# Designing a minibinder for a Janibacter N-acetyltransferase

The target is an N-acetyltransferase from Janibacter.

Target sequence: MSELSWPRQAGPLSLRRPTPEALNQVLTWRNSPEVTQWLLSTTVDPDAWREDWLTVQDGDVAVLAFVDDDVVGTGSLWVQDAMGQRHTGHDIWSRAQGGMAYTIDPAHRGHGYATHLARALLSIAFDDLGLHRVTAGCFADNTPSWRAMERIGMRREQHGVKDSWHAELGWLDGYTYGILREEWGAVSPDEVTATE

Starting binder: MSEEYRILTEEEFKKIRKEIKKIAREALEENTAAAKKEAAKKLDAIKKELNDYDISYDHQKQLHDLFPMFKMASSPANAGVSLSPFDD

The predicted pose of the binder on its target:
């Protein structure tokens, strides 16, 4: 069953599909230096950016995280092929993994929202979409981001030494984290947790 | 015996790789949801066409790197990333 229902609770967060009005809230904080310093897409055309979030490709997921009427975060999950042997009678590798990304409004830091949002994206990937594996990347200096990934059970799989260009700081390290579906069954899935 | 597959020649591989890169680059440069969606359809058609071929490991690896790069670059979270992987 690939149909997702909304809204979806993720601890204190209500996850919802993007709307133009909610995306306008995101733009009020997404363009601050505190957020853009860690994003690959620092400058965006607002109209194109909204269209991307409103019309994701089939099988991909875009969500906004709400606390009451405030949009405190964004989440994205995209489905992709794994590497696989061909002509074996099974295309197990086809659309078998996902990438994910998330952001949190700096004004709402310190509440564990990144952990709750990332955990919910993994629940969608594994429990709803049945993916084999999920990965996520970040600058190594974005400590809150990768600590959230480790907290939800992801493993650092790659350390790219000075593999990522930062507009102000030059070449910086990047991390890639991953998690398998069978590892997700071994962690506490999508419960309200004691991370508070 | 199993089905016989056409062997992907070096010339055919280069043409297909160039076509994949062109489709991806043009959609990511236009950077609209419609262009990205149309490119995804074209790339899926190429994937299906490749199922008719016997492809070397090296050729398959090079083609495989391009498809996930397009998916990542086309995601709304990653708009505006470098297009150099899709250069000629």
């Amino acid at each position: 069953m690939s149909e997702l229902s909304w809204p979806r609770q993720a601890g204190p967060l209500s996850l919802r599909r993007p709307t133009p009005e909610a995306l306008n809230q995101v733009l009020t904080w997404r363009n601050s230096p505190e957020v853009t310093q860690w994003l690959l897409s620092t400058t965006v055309d607002p109209d194109a950016w909204r269209e991307d979030w409103l019309t994701v490709q089939d099988g991909d997921v875009a969500v906004l995280a709400f606390v009451d009427d405030d949009v405190v975060g964004t989440g994205s999950l995209w489905v992709q092929d794994a590497m696989g042997q061909r002509h074996t009678g099974h295309d197990i590798w086809s659309r078998a993994q996902g990438g994910m990304a998330y952001t949190i409004d700096p004004a709402h830091r310190g509440h564990g929202y990144a952990t709750h949002l990332a955990r919910a994206l993994l629940s969608i990937a594994f429990d709803d979409l049945g993916l084999h594996r999920v990965t996520a990347g970040c600058f190594a200096d974005n400590t809150p981001s990768w600590r959230a990934m480790e907290r939800i059970g992801m493993r650092r799989e790659q350390h790219g030494v000075k593999d990522s260009w930062h507009a102000e700081l030059g070449w910086l390290d990047g991390y890639t984290y991953g998690i398998l579906r069978e590892e997700w069954g071994a962690v506490s899935p999508d419960e309200v947790t004691a991370t508070e | 015996m199993s089905e016989e597959y056409r062997i992907l020649t070096e010339e055919e591989f280069k043409k297909i790789r160039k076509e994949i890169k062109k489709i991806a680059r043009e959609a990511l440069e236009e950077n609209t949801a419609a262009a990205k969606k149309e490119a995804a359809k074209k790339l899926d058609a190429i994937k299906k066409e490749l199922n008719d071929y016997d492809i070397s490991y090296d050729h398959q690896k090079q083609l495989h790197d391009l498809f996930p790069m397009f998916k990542m670059a086309s995601s709304p979270a990653n708009a505006g990333v470098s297009l150099s992987p899709f250069d000629d």

All structures and binding effects here are model predictions, and none should be taken as an experimental finding.

## Helix 2, helix 3 and the adjoining loops

In round 1, applying A34I+L50Y+Y53L+H64Q to the binder is predicted to lower binding sharply. The variant has no reliable docked position, so there are no new contacts to read. In the starting binder, our baseline, Leu50 and Tyr53 form backbone hydrogen bonds with target Arg86 and His87, and His64 rests on target Ala82 and Met83. Any of the mutations could be responsible.

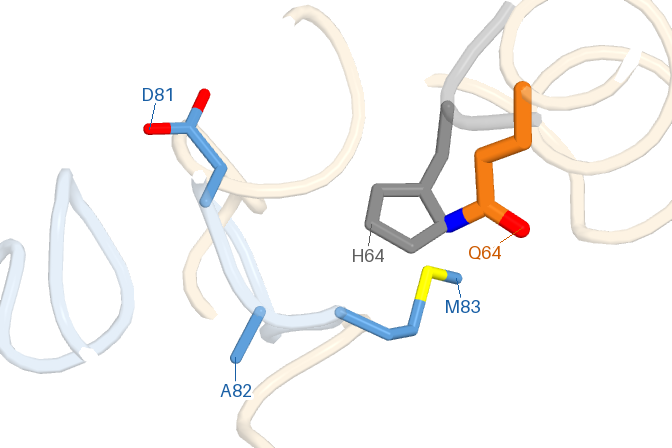
H64Q overlaid on the earlier pose near target Ala82 and Met83, with the old side chain gray, the new one orange and target residues blue. Here and below, any dashes link polar atoms that lie close in one sampled model; the discussion ignores those that don't recur across predictions.

Round 2 tests H64N+K71R, both in helix 3, and the predicted verdict is a gain. Asn64 keeps the contact with target Met83. Arg71 retains lysine's salt bridge to target Asp60, gives up Gln57 and Trp78, and hydrogen-bonds to the Asp58 backbone. Its broad guanidinium group plausibly suits this acidic loop, though the mutations are not tested separately. Both enter the baseline.

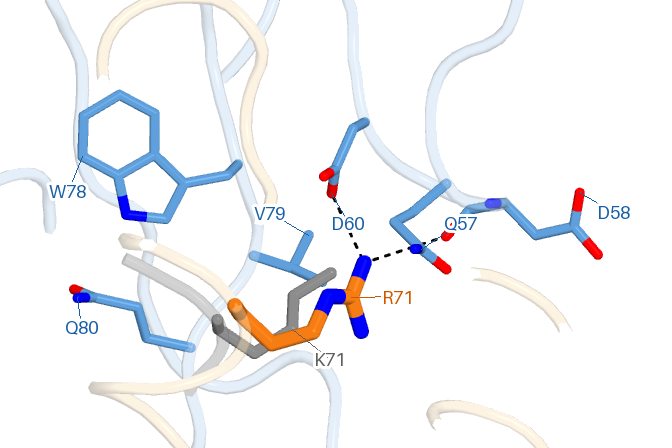
K71R beside target Gln57, Asp58, Asp60 and Trp78.

If K37R+A40S+D52K+A79S is introduced in round 3, binding is expected to improve. The new serines add hydroxyls at little cost in bulk: Ser40 hydrogen-bonds to target Gln57, while Ser79 bonds to target Asp52 and packs against Trp49. Arg37 trades lysine's contacts, including a salt bridge to target Asp58, for a bond to the Thr55 backbone, and Lys52 only grazes target Arg86. The whole set is carried forward.

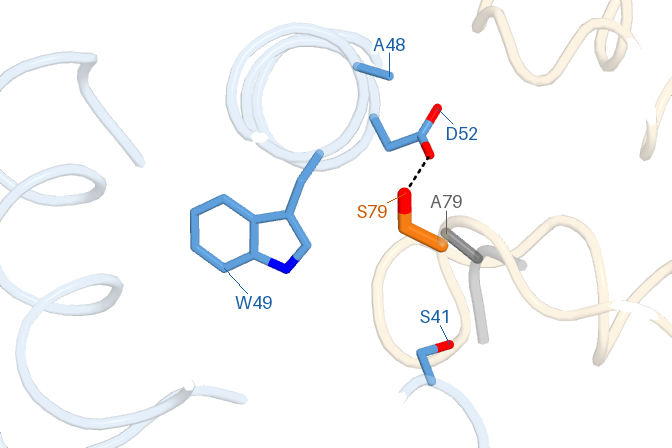
A79S among target Ser41, Trp49 and Asp52.

With Y53F+P68V+M72F+L83P in round 4, predicted binding goes up. Phe72 spans target Leu40 and Trp78, where methionine reached only the tryptophan, so the ring may cover this hydrophobic patch better. Val68, which has the amide hydrogen that proline lacks, adds a backbone hydrogen bond to target Gln80. The backbone bond at binder position 53 moves from target Arg86 to His87, and Pro83 makes no lasting contact. This becomes the baseline.

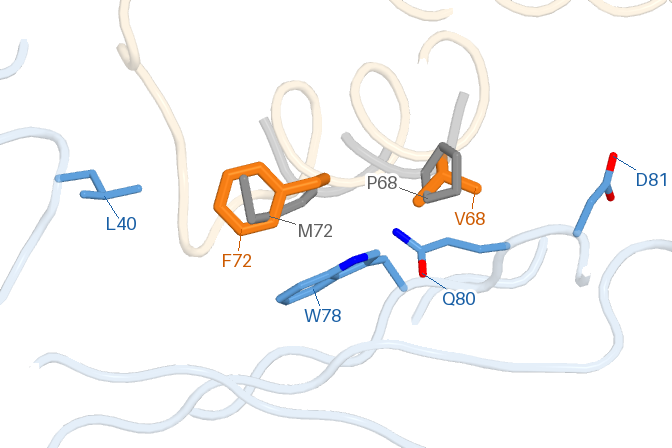
M72F and P68V near target Leu40, Trp78 and Gln80.

## The target's sheet and the loops around Gln57 and Met83

Round 5 tries F70N+A77Y, and the computed result is a large loss. Asn70 drops phenylalanine's faint contact with target Gln57. Tyr77 reaches target Leu39, Ala101, Tyr102 and Thr103, far more than alanine did, but helix 2 loses contacts with target Thr55 and Gln57. Accommodating the ring may pull the binder out of register.

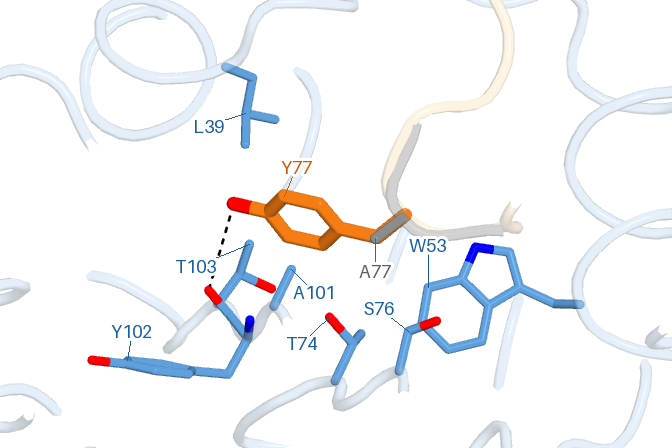
A77Y near target Leu39, Ala101, Tyr102 and Thr103.

If round 6 introduces A33H+K36N+I55Q+V68T, binding is predicted to weaken greatly. Short, neutral Asn36 loses both lysine's salt bridge to target Asp52 and its backbone bond to Gln57. Gln55 leaves target Arg86, His33 loses the backbone bond to target Glu51, and Thr68 only brushes target Gln80. The damage is too widespread to assign.

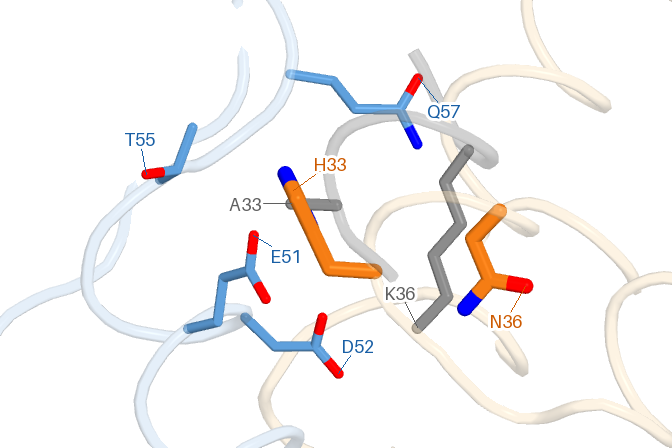
A33H and K36N facing target Glu51, Asp52, Thr55 and Gln57.

Applying Y5A+L50F+Y57N+S75G in round 7 sends predicted binding far down. Phe50 gains a backbone bond to target Arg86, but the smaller residues all shed packing: Ala5 against target His87, Asn57 against Met83 and Gly75 against Trp78. Those losses probably outweigh the new bond.

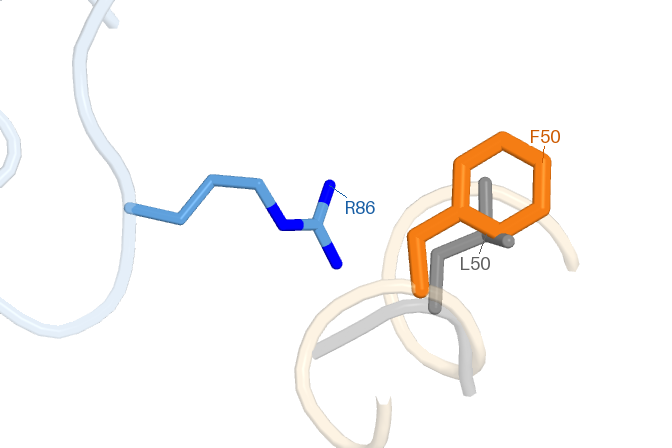
L50F next to target Arg86.

For round 8, K61I+S74N, the modelled verdict is a heavy loss. Ile61 and Asn74 turn glancing contacts with target Met83 and Gln57 into real packing. Elsewhere, contacts with target His87 and Thr55 disappear and others form with Trp93. The local changes do not explain a drop this large.

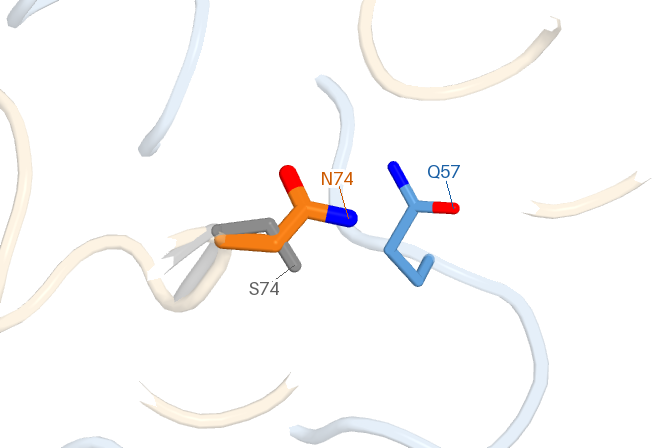
S74N beside target Gln57.

With K36Q+K47Y+D54N+S75F introduced in round 9, binding is expected to weaken severely, and no dependable pose emerges. The mutations remove the lysines that pair with target Asp52 and Asp81, and put a ring where little Ser75 lies against target Trp78. Lost charge pairing and crowding are both plausible causes.

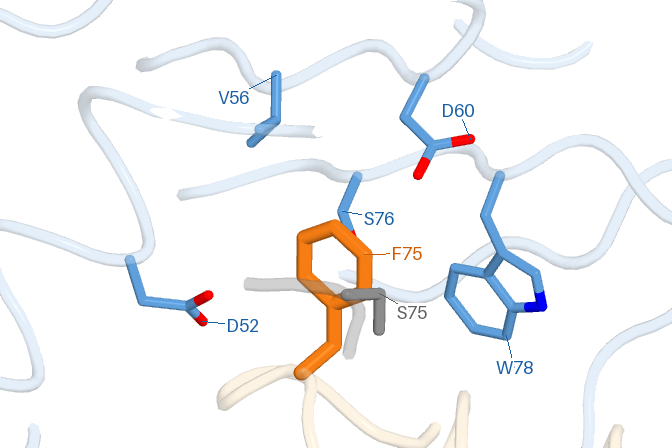
S75F near target Val56, Ser76 and Trp78.

When R37I+Q60T+F72M+S74T is applied in round 10, predicted binding stays about flat. Ile37 gives up the salt bridge to target Asp58 that arginine makes in this baseline, and Met72 lets go of target Leu40. Thr60 exchanges a bond to the target's Gly84 backbone for packing on Trp93, and Thr74 hydrogen-bonds to target Gln57. The trades may cancel, and the baseline stands.

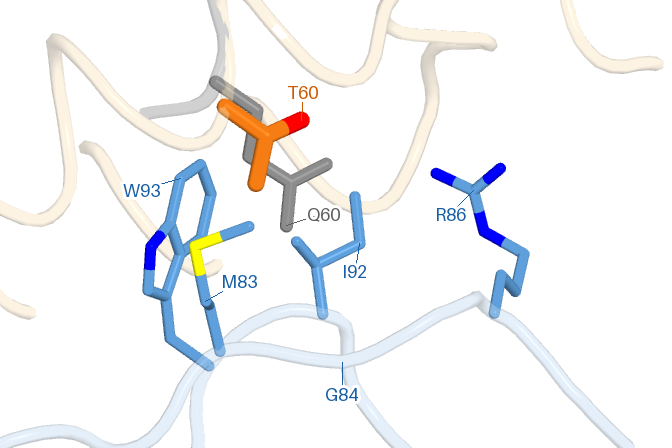
Q60T among target Met83, Gly84 and Trp93.

Round 11 brings K36P+Y57F, and the prediction is a loss. Phe57 packs on target Met83 as tyrosine did, which makes Pro36 the likelier cause. It forfeits the salt bridge to target Asp52 and the backbone bond to Gln57, and proline also tends to distort a helix.

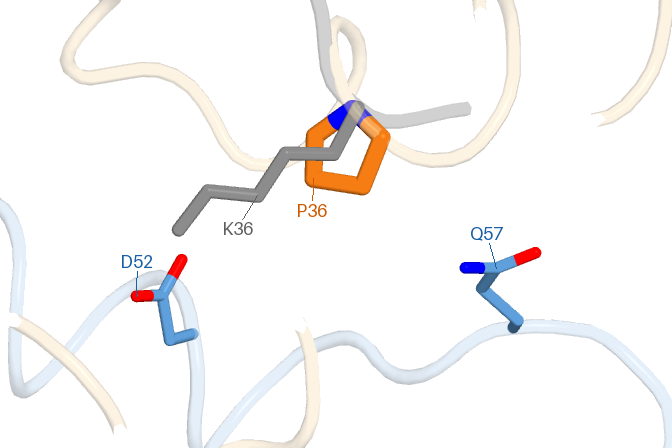
K36P opposite target Asp52 and Gln57.

If P76W+G80H goes into the binder in round 12, computed binding weakens greatly. Trp76 keeps proline's contacts with target Asp52, Trp53 and Val56 and extends to Ala62 and Ser76, while His80 grazes target Leu40 instead of Ser41. The binder shifts and helix 2 loses contacts, suggesting that this loop has little room for extra bulk.

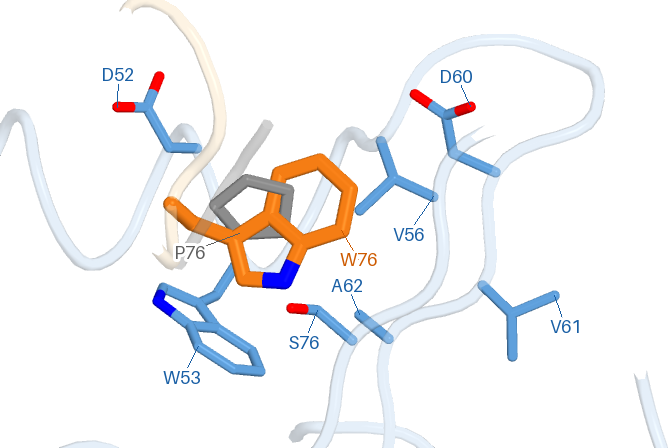
P76W among target Trp53, Val56, Ala62 and Ser76.

## Around Arg86, Asp60 and Asp52 of the target

Applying Y5I+N51H+F70Y+S75A in round 13 lowers predicted binding. Asn51 bonds to both target Arg86 and His87, whereas His51 holds the former and leans toward Asp91 and Ile92. Ile5 also leaves target His87, so weaker anchoring there may matter. Ala75 still packs on target Trp78, and Tyr70 has no steady partner.

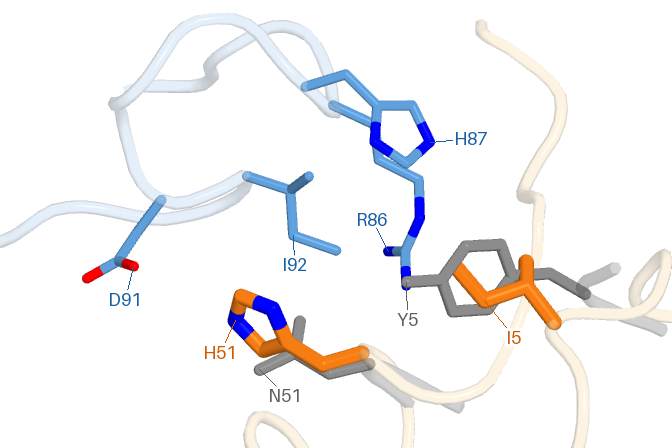
N51H and Y5I near target Arg86, His87, Asp91 and Ile92.

Round 14, I55Y+N64A+V68K+R71F, comes out as a large predicted loss. Phe71 cannot replace arginine's bonds to target Asp58 and Asp60, and removing a like-charge approach to target Arg95 does not rescue the set. Lys68 loses the backbone bond to target Gln80, while Tyr55 and Ala64 leave target Arg86 and Met83 for Ile92 and Trp93.

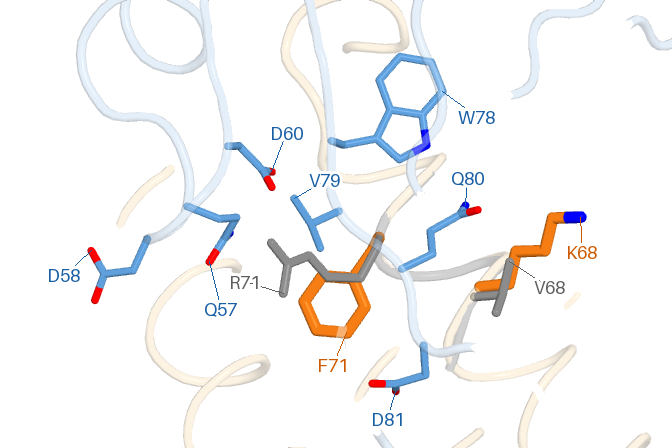
R71F and V68K near target Asp58, Asp60, Trp78 and Gln80.

If K36L+S40M+V68L+S79R is introduced in round 15, binding is expected to fall steeply. Arg79 forms a salt bridge with target Asp52, but Leu36 loses its own to that residue, and serine's packing on target Trp49 goes too. Met40 and Leu68 touch target Gln57 and Gln80 without the former hydrogen bonds. Hydrophobic contact seems a poor substitute here.

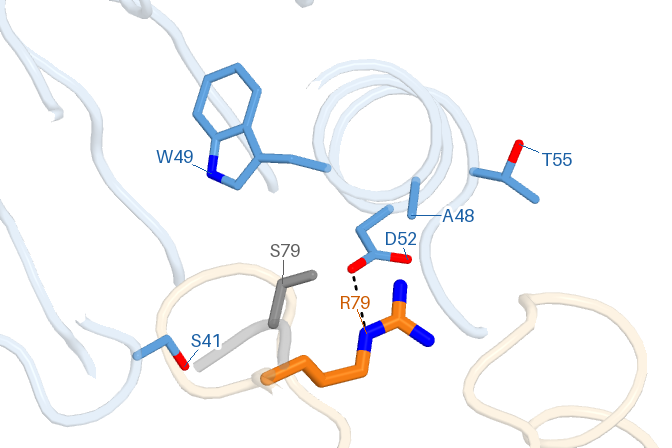
S79R beside target Ser41, Trp49 and Asp52.

With K36L+N51R+F53W+A77L applied in round 16, modelled binding drops a long way. Arg51 gains a salt bridge to target Asp91, and Leu77 packs on target Trp53, Ala101 and Tyr102. However, the binder moves, Arg51 and Trp53 both lose backbone bonds to target His87, and Leu36 again lacks the salt bridge. As in round 5, enlarging Ala77 accompanies lost contacts elsewhere.

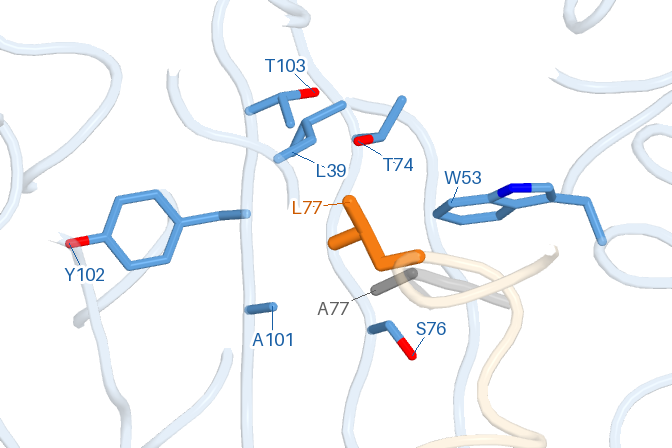
A77L among target Trp53, Ser76, Ala101 and Tyr102.

Round 17 tests N51S+F72V+S79Y+V81L, for a predicted loss. Tyr79 spreads onto target Val44 and Ala48 but gives up the hydrogen bond to Asp52. Ser51 loses its bonds to target Arg86 and His87, and Val72 falls short of target Leu40. Leu81 packs there instead, while losing a backbone bond to target Ser41. The added packing apparently does not repay these losses.

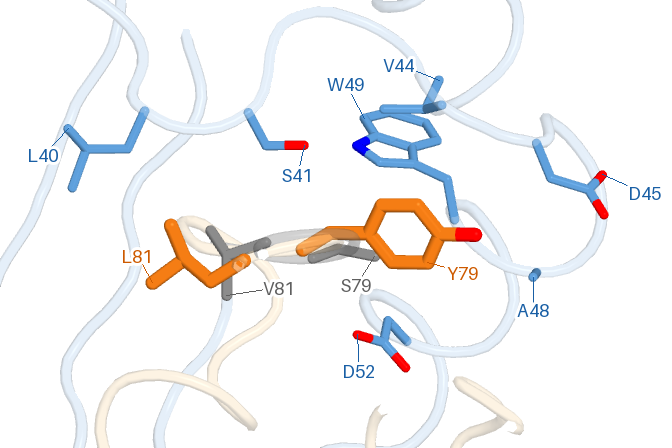
S79Y and V81L near target Leu40, Ser41, Val44, Trp49 and Asp52.

If L50Y+Q60T+V68Y+S75Y is introduced in round 18, predicted binding weakens drastically, leaving no trustworthy pose. Tyrosines replace smaller residues facing target Arg86, Gln80 and Trp78, so crowding is a reasonable guess. L50Y in round 1 and a ring at binder position 75 in round 9 accompany the same result, though neither is isolated.

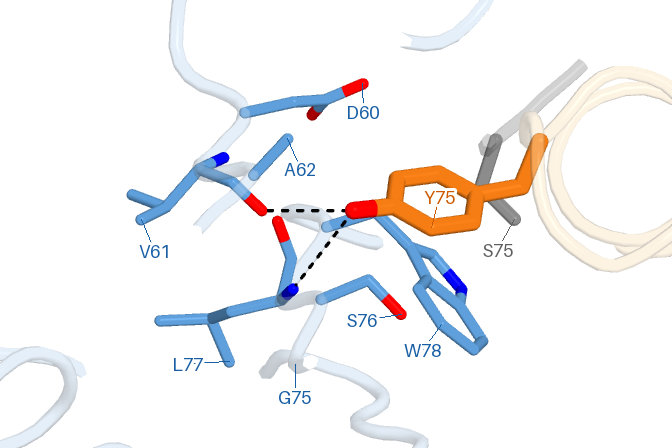
S75Y near target Ala62, Ser76 and Trp78.

## What the target asks of a binder

The best design is the round 4 baseline, which combines the mutations of rounds 2, 3 and 4 and is predicted to bind far better than the start, with a confidently modelled interface.

Final binder: MSEEYRILTEEEFKKIRKEIKKIAREALEENTAAAKREASKKLDAIKKELNKFDISYDHQKQLNDLFVMFRFASSPANSGVSPSPFDD

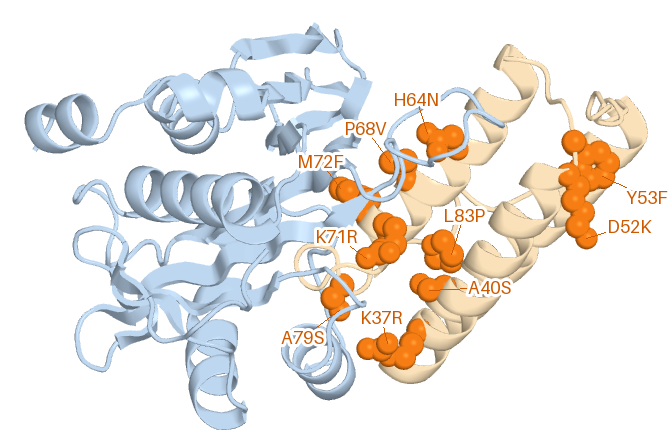
The final complex, with the target pale blue, the binder pale orange and side chains that differ from the start as orange spheres.

The predictions favor positive side chains facing the target's aspartates: binder Lys36 to Asp52, Arg71 to Asp60 and Lys47 to Asp81. Every variant replacing Lys36 fares worse, whereas Arg37, paired with target Asp58, can go in a set that breaks even. They also favor compact hydrogen-bonding residues, with binder Ser40 at target Gln57, Ser79 at Asp52 and Asn51 at Arg86 and His87.

For packing, the favored arrangement has binder Phe72 over target Leu40 and Trp78, Val68 at Gln80, Ile55 at Arg86 and Tyr57 at Met83, although methionine at position 72 appears tolerable in combination.

The main things to avoid are extra bulk at binder Ser75, Pro76, Ala77 and Ser79, and trading polar anchors for hydrophobic contact. Since mutations always come in groups, these preferences are inferences, but new local contacts repeatedly fail to raise predicted binding when the hold on the rest of the target slips.